# Side-chain substitutions in a minibinder against a Haloferacaceae ester cyclase

The surface that the binder covers on its target, an ester cyclase from Haloferacaceae, runs across a group of strands, their neighbouring loops and a helix near the C-terminus. It mixes exposed nonpolar side chains with charged ones. All structures and outcomes described here are computed, with each effect assessed at a predicted interface, and none is measured.

Target sequence: MTETTVTKHEQAMSDYLALWHGEFSKIDVLSDSFVAYEPSAPGGEVRGPDAFEAYVRQLRTAFPDFTITPEAALEGEEIVMTEWTGTGTHEGEFNGLSPTGRTFEHRGMSKFVIEDGEIQEERMYYDPREIAEQLGFLEE

Starting binder sequence: MRSPEDIWEERLREFRKAVEERLSNPDLSPKEKQEILDEEFEEMDEFQRERQEEFFEDFMRNRGNPFGDAFLSFFFSEEEIERLFR

Here is the predicted structure of the unmutated complex.
Amino acid sequence: MTETTVTKHEQAMSDYLALWHGEFSKIDVLSDSFVAYEPSAPGGEVRGPDAFEAYVRQLRTAFPDFTITPEAALEGEEIVMTEWTGTGTHEGEFNGLSPTGRTFEHRGMSKFVIEDGEIQEERMYYDPREIAEQLGFLEE
Amino acid sequence: MRSPEDIWEERLREFRKAVEERLSNPDLSPKEKQEILDEEFEEMDEFQRERQEEFFEDFMRNRGNPFGDAFLSFFFSEEEIERLFR
Repeated sequence: MTETTVTKHEQAMSDYLALWHGEFSKIDVLSDSFVAYEPSAPGGEVRGPDAFEAYVRQLRTAFPDFTITPEAALEGEEIVMTEWTGTGTHEGEFNGLSPTGRTFEHRGMSKFVIEDGEIQEERMYYDPREIAEQLGFLEE
Repeated sequence: MRSPEDIWEERLREFRKAVEERLSNPDLSPKEKQEILDEEFEEMDEFQRERQEEFFEDFMRNRGNPFGDAFLSFFFSEEEIERLFR
């Protein structure tokens, strides 16, 4: 129920979530200078709408069922904080690695900077070890 | 040893408690709320960096494992890998 506290930026946040689920017709919600600080991306960041779309397409190739479920949100004047759950199943090939069939489920948090209905920045906070362990990449 | 999920759950609870306590004043303007969130996120930024550095070090300990090596590029750029191996 606390998820209904985002009202000023509701449309931008809805459009952004759609991008993660593969609805790239919503790409204009991202400013041209958009940056996602994504712990799992090479270099820890993805700059610009085109690179973001390419990144999400690659992610969804490896994890076709990748899903972000919003859990909570708080809103400031030009900032939105969210909590979310991310899930996916490794059923696609990635960088030559055959799919393992393993699933992941992890929780994280994001800080968004939104100006005039366009998202300028997302910074994600989650532990990438959690995903790697669930997918079997840290077995000793 | 605590699992990664336990560590994140604890830190997230601490963050939520601090934010809820500091944002409890109903007279805060949206700008004042944003300033408080910015301050709290500074601590989360450091926590995130430390967790990623620790993860990278543990992942590199599995170097030579075919699955570990194949997944290095999934999480890190070639430049990051080269910097950490200097």

The binder has 86 residues and three helices. Its first two helices lie against the target's strands, the second continuing to the C-terminal helix, while the third meets the loops. Each trial alters the template, meaning the best design so far, and is compared with it. Substitutions always refer to the binder.

## Trial 1. F59I

Introduced into the binder's second helix, F59I gives a predicted affinity that is conserved. Isoleucine packs against target Leu138 as phenylalanine does, suggesting that this nonpolar contact needs no aromatic ring. The template keeps Phe59.

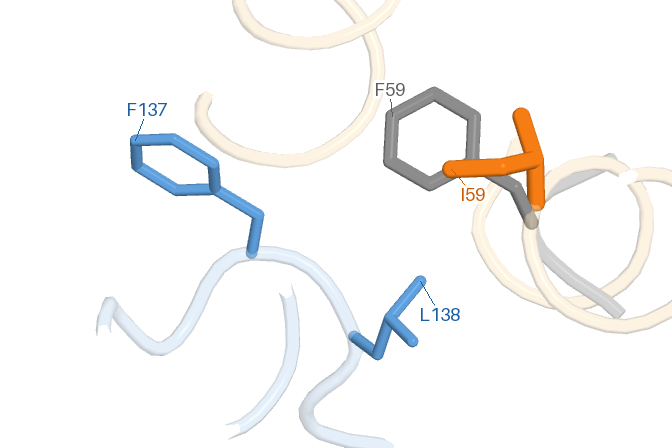
F59I beside target Phe137 and Leu138, with the old side chain gray, the new one orange and target residues blue. Throughout, dashed lines are the polar contacts of just the one model drawn; a bond that most other predictions lack is treated as absent in the text.

## Trial 2. F67W and F75L

Together, F67W and F75L are expected to make little difference to binding. In the loop before the third helix, tryptophan retains the contact with target Leu97 and also reaches Thr100 and Phe137. Within that helix, Leu75 stays against target Ser40 and adds a backbone hydrogen bond to Gly43. The extra contacts bring no evident net gain, and neither substitution is kept.

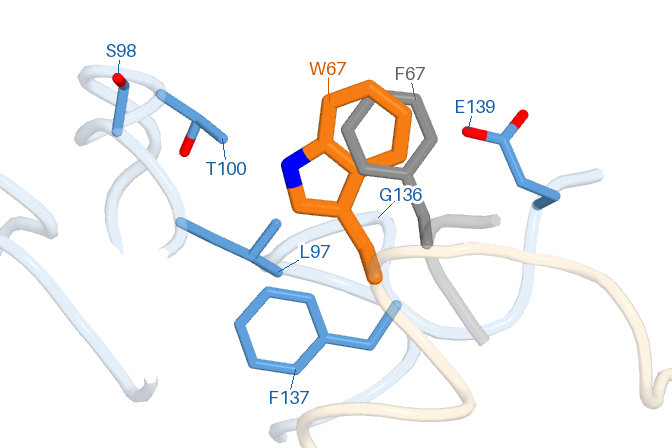
F67W with target Leu97, Thr100, Phe137 and nearby residues.

## Trial 3. F15L and D38K

In terms of predicted binding to the target, F15L with D38K leaves the binder on par with the template. In the first helix, the smaller Leu15 holds target Met109 but loses Met81. In the second, the charge reversal removes the salt bridge to target Lys111, and Lys38 rests against Ile79 instead. That bridge therefore appears dispensable in this setting. The template is unchanged.

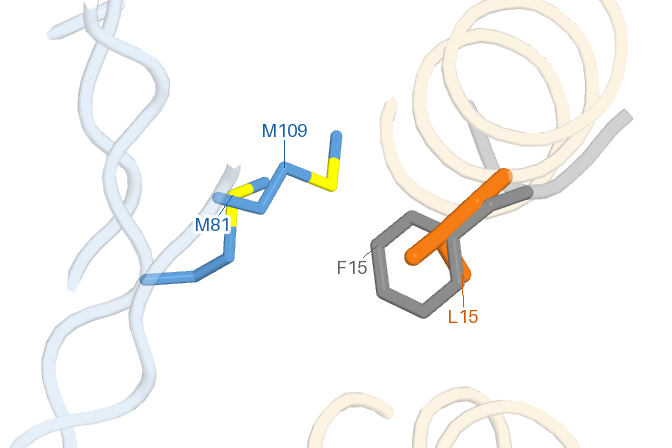
F15L with target Met81 and Met109.

## Trial 4. E9D and L37P

Introduced together, E9D and L37P give a predicted affinity that is compromised. Asp9, in the first helix, forms a salt bridge with target Arg107, which glutamate only grazes. Pro37, however, loses leucine's packing against target Ile79. Proline also lacks the amide hydrogen needed within a helix, making it the likelier cause, though the pair is not separated. Both are discarded.

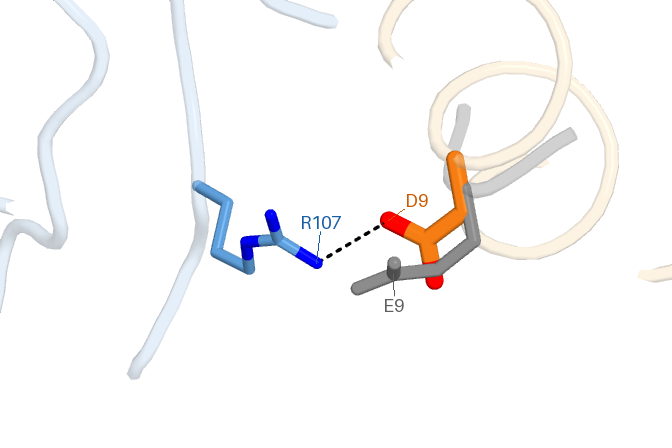
E9D with target Arg107.

## Trial 5. S73G

S73G is predicted to improve binding. This third-helix position is marginal to the interface: serine brushes target Asn95, and glycine brushes Pro42. Elsewhere, binder Arg51, Asp58 and Asn62 gain packing against target Asp127, Arg129 and Leu138, respectively, while binder Trp8 loses Asp127. Local contacts do not explain the result, although glycine may let the binder settle differently. The substitution enters the template.

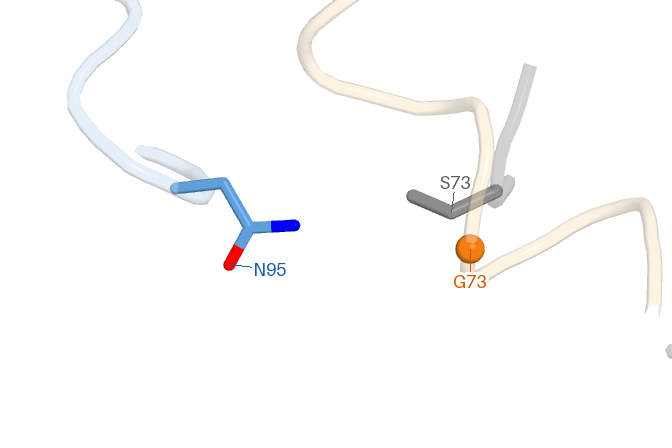
S73G with target Asn95.

## Trial 6. Q34D and F74R

In terms of modelled binding, Q34D with F74R makes the binder superior to the template. Gln34, in the second helix, hydrogen-bonds to the backbone of target Glu77 and Glu78. Aspartate extends this bonding to Ile79 and packs against Gly76. A short carboxylate is well suited to accepting bonds from backbone amides, which may outweigh repulsion from the glutamates.

In the third helix, Arg74 gives up phenylalanine's contacts with target Tyr55, Gln58 and Leu59, keeps Phe94 and gains Ser40. Neither substitution can be credited alone, and both are carried forward.

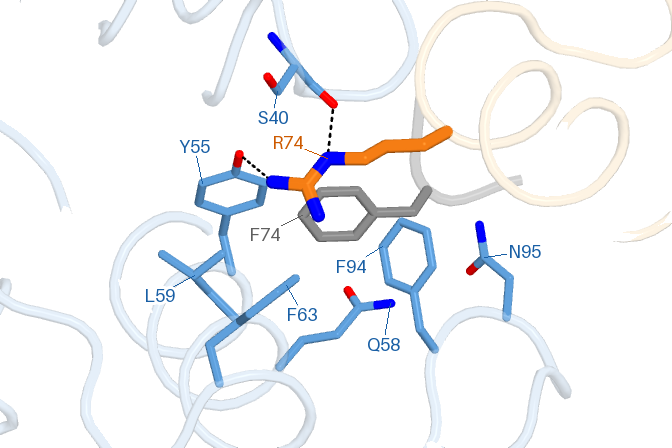
F74R with target Ser40, Tyr55, Gln58, Leu59, Phe94 and nearby residues.

## Trial 7. D45E

Placed in the second helix, D45E gives a computed affinity that is essentially unchanged. Both acids hydrogen-bond to target Tyr125 and pack against it, so the extra methylene seems to be accommodated without benefit. Asp45 remains.

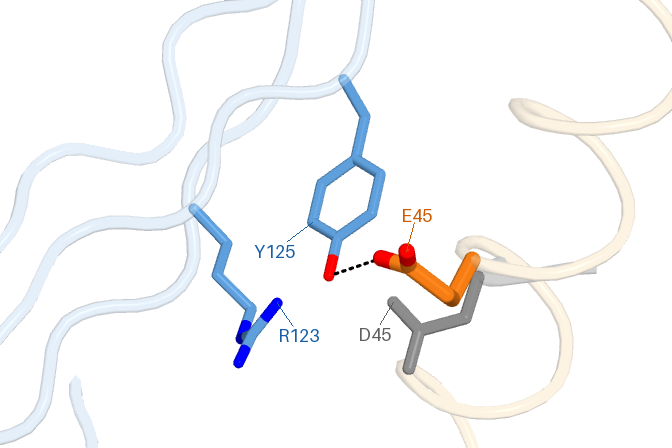
D45E with target Arg123 and Tyr125.

## Trial 8. F55Y and F71Y

F55Y and F71Y are predicted to have little joint effect on binding. In the second helix, Tyr55 keeps target Pro128 and Arg129 but trades Ala132 for Leu138. In the third, Tyr71 leaves target Ala132 and Phe137 for Leu97. The added hydroxyls apparently redistribute the packing without improving it, and neither substitution is adopted.

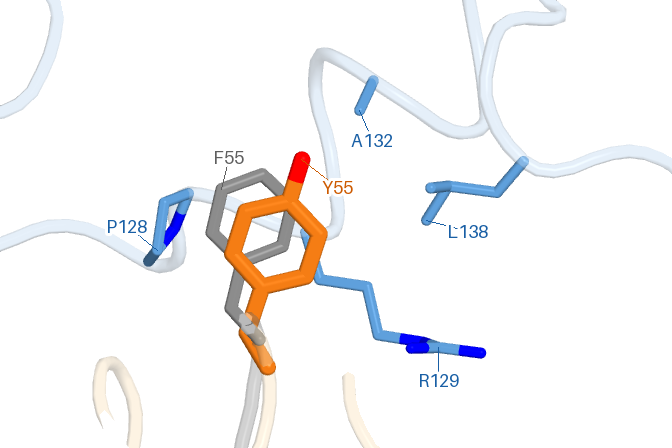
F55Y with target Pro128, Arg129, Ala132 and Leu138.

## Trial 9. N62L

For binding the target, N62L is expected to make the binder a match for the template. Late in the second helix, asparagine packs against target Glu139 and hydrogen-bonds to its backbone. Leucine cannot form that side-chain bond and lies against Leu138, while binder Arg63 gains a bond to the backbone of target Phe137. These changes may offset one another. Asn62 stays.

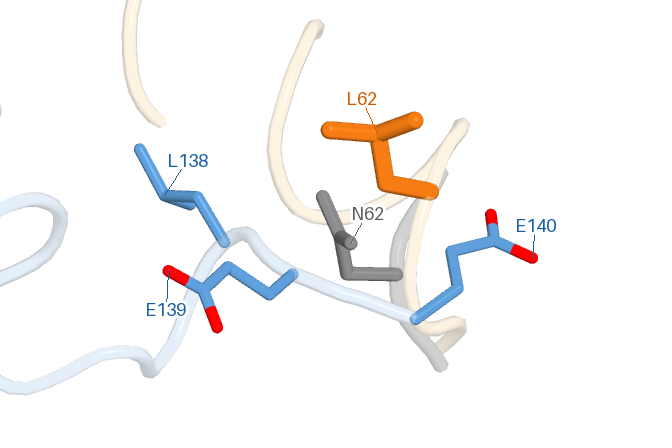
N62L with target Leu138, Glu139 and Glu140.

## Trial 10. W8M and N62Q

Introduced into the binder, W8M and N62Q give a predicted affinity that is improved. Met8, in the first helix, retains target Tyr126 and Asp127 but loses Tyr125. Gln62 keeps asparagine's contacts with target Glu139, including the backbone hydrogen bond, and also reaches Leu138. Its longer amide side chain thus combines what asparagine and leucine offer separately, which could contribute to the gain.

Binder Glu5 also gains a hydrogen bond to target Gln134, and binder Arg63 one to the Phe137 backbone. The share due to each substitution is unknown, and both join the template.

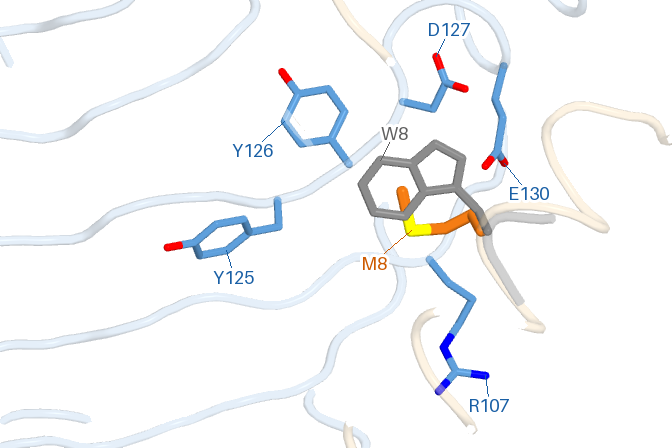
W8M with target Tyr125, Tyr126, Asp127 and nearby residues.

## Trial 11. L12M and K33R

L12M with K33R is expected to leave binding much as it is. In the first helix, Met12 adds target Glu83 and Gly108 to leucine's contacts with Arg107 and Met109. In the second, Arg33 hydrogen-bonds to the backbone of target Glu75, which lysine scarcely reaches. Losses elsewhere, including the bond from binder Glu5 to target Gln134, may cancel these gains. Neither substitution is retained.

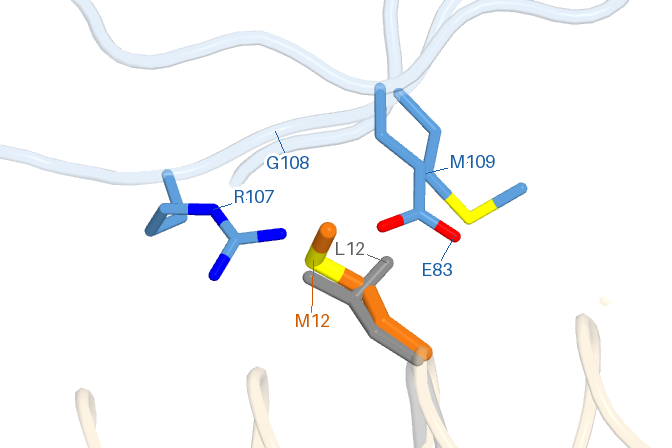
L12M with target Glu83, Arg107, Gly108 and Met109.

## Trial 12. F41M and M44V

In terms of computed binding, F41M with M44V makes the binder inferior to the template. From the second helix, Phe41 spans target Met81, Met109, Ser110, Lys111 and Tyr125; methionine loses Met109 and Ser110. Val44 keeps target Tyr125 but also loses Met109. The smaller side chains plausibly leave this largely nonpolar strand surface less well covered, although their individual effects are unresolved. The template stands.

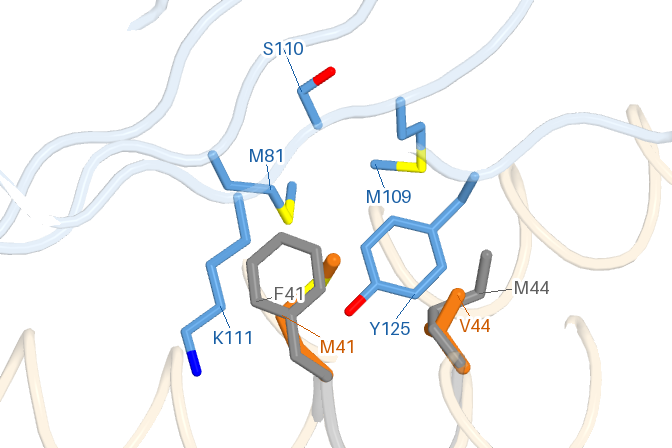
F41M and M44V with target Met81, Met109, Ser110, Lys111 and Tyr125.

## Trial 13. D34T and S77K

Combined in the binder, D34T and S77K give a modelled affinity that is reduced. Thr34 makes no lasting target contact, forfeiting aspartate's hydrogen bonds to the backbone of target Glu77 through Ile79. Binder Pro30 also loses its backbone bond to target Glu77, and binder Asp38 its salt bridge to Lys111. Position 77, in a binder loop, only skims target Gly43 as either residue, so the loss more likely stems from position 34. Both substitutions are dropped.

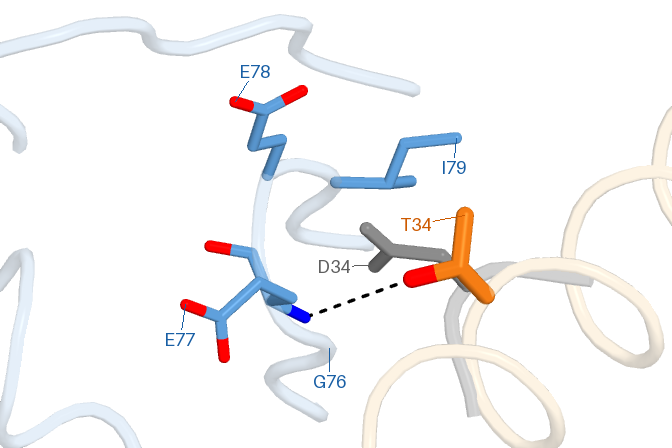
D34T with target Gly76, Glu77, Glu78 and Ile79.

## Trial 14. D38V and M44E

D38V with M44E is predicted to impair binding severely. Val38 exchanges the salt bridge to target Lys111 for packing against Ile79, an exchange tolerated in trial 3. Glu44 still lies against target Met109 and Tyr125, but now places a charge on a nonpolar patch. The cost of stripping water from that carboxylate is the more plausible explanation, though a contribution from valine cannot be excluded. Neither is carried forward.

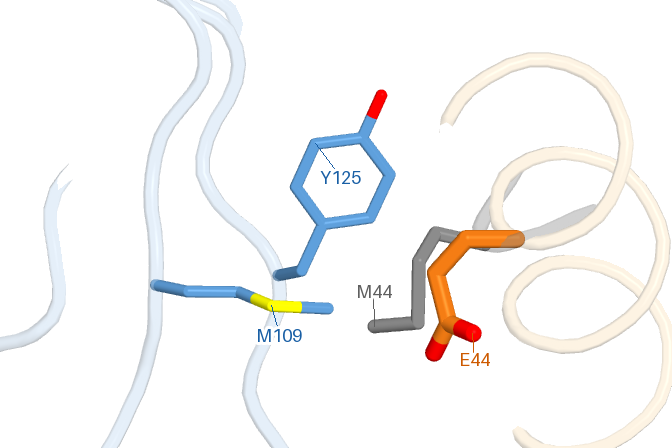
M44E with target Met109 and Tyr125.

## Trial 15. M44L and F55Y

As a partner for the target, the binder with M44L and F55Y is expected to be on par with the template. Leu44 keeps target Tyr125 but loses Met109, as does binder Phe41. Tyr55 preserves phenylalanine's contacts with target Pro128, Arg129, Ala132 and Leu138. Losing Met109 contact therefore cannot by itself explain trial 12. Leucine may suffice because it is nonpolar, bulkier than valine and better suited to a helix. The template is retained.

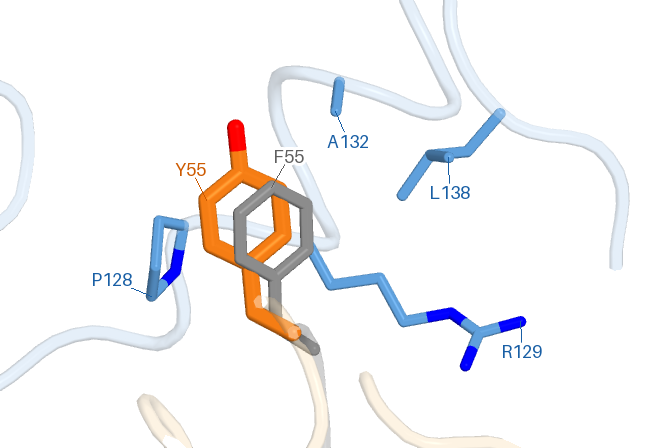
F55Y with target Pro128, Arg129, Ala132 and Leu138.

## Trial 16. D69E

Introduced into the third helix, D69E gives a predicted affinity that is conserved. Neither acid makes a sustained contact with the target, consistent with the lack of effect. A new salt bridge between binder Arg51 and target Asp127 brings no evident advantage, and Asp69 remains.

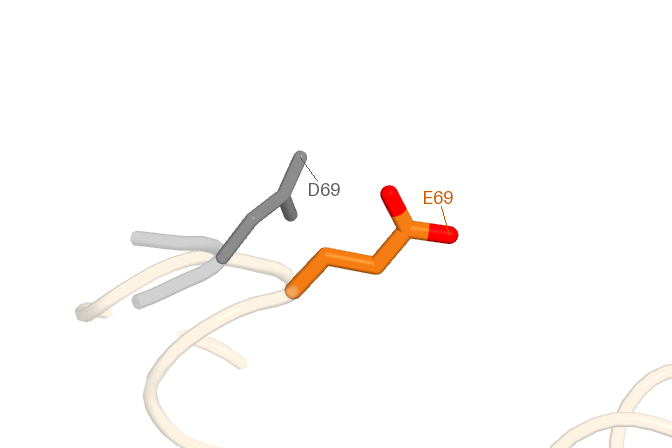
D69E, with no target residue close enough to be drawn.

## The final design and what the target favors

The best design is the template from trial 10, carrying W8M, Q34D, N62Q, S73G and F74R. It is predicted to bind far better than the starting design, and its interface is modelled with confidence.

Final binder sequence: MRSPEDIMEERLREFRKAVEERLSNPDLSPKEKDEILDEEFEEMDEFQRERQEEFFEDFMRQRGNPFGDAFLGRFFSEEEIERLFR

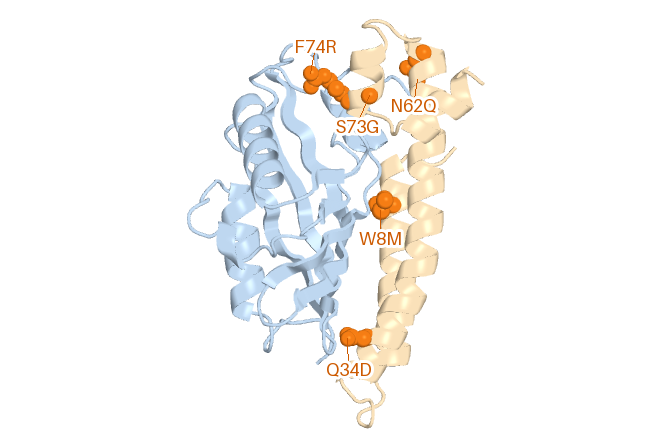
The final complex, with the target pale blue, the binder pale orange and side chains that differ from the start shown as orange spheres.

The predictions favor nonpolar coverage of target Met81, Met109 and Tyr125, supplied by phenylalanine at binder position 41 and methionine or leucine at 44. Beside them, either acid at 45 can hydrogen-bond to Tyr125. Toward the target's C-terminus, an aromatic residue at 55 and a hydrophobic one at 59 cover Pro128, Ala132 and Leu138.

At the edges, the predictions favor polar side chains that reach the target's backbone: aspartate at binder position 34 for Glu77 through Ile79, and glutamine at 62 for Glu139. Each is gained alongside a partner, Arg74 and Met8 respectively, so the credit is shared. Gly73 is favored on its own, for reasons the contacts leave unclear.

The changes to avoid, each inferred from a paired substitution, are a charge at 44, shrinking 41 and 44 together, threonine at 34 and proline at 37. Additional contacts or salt bridges alone do not reliably improve predicted binding to this surface.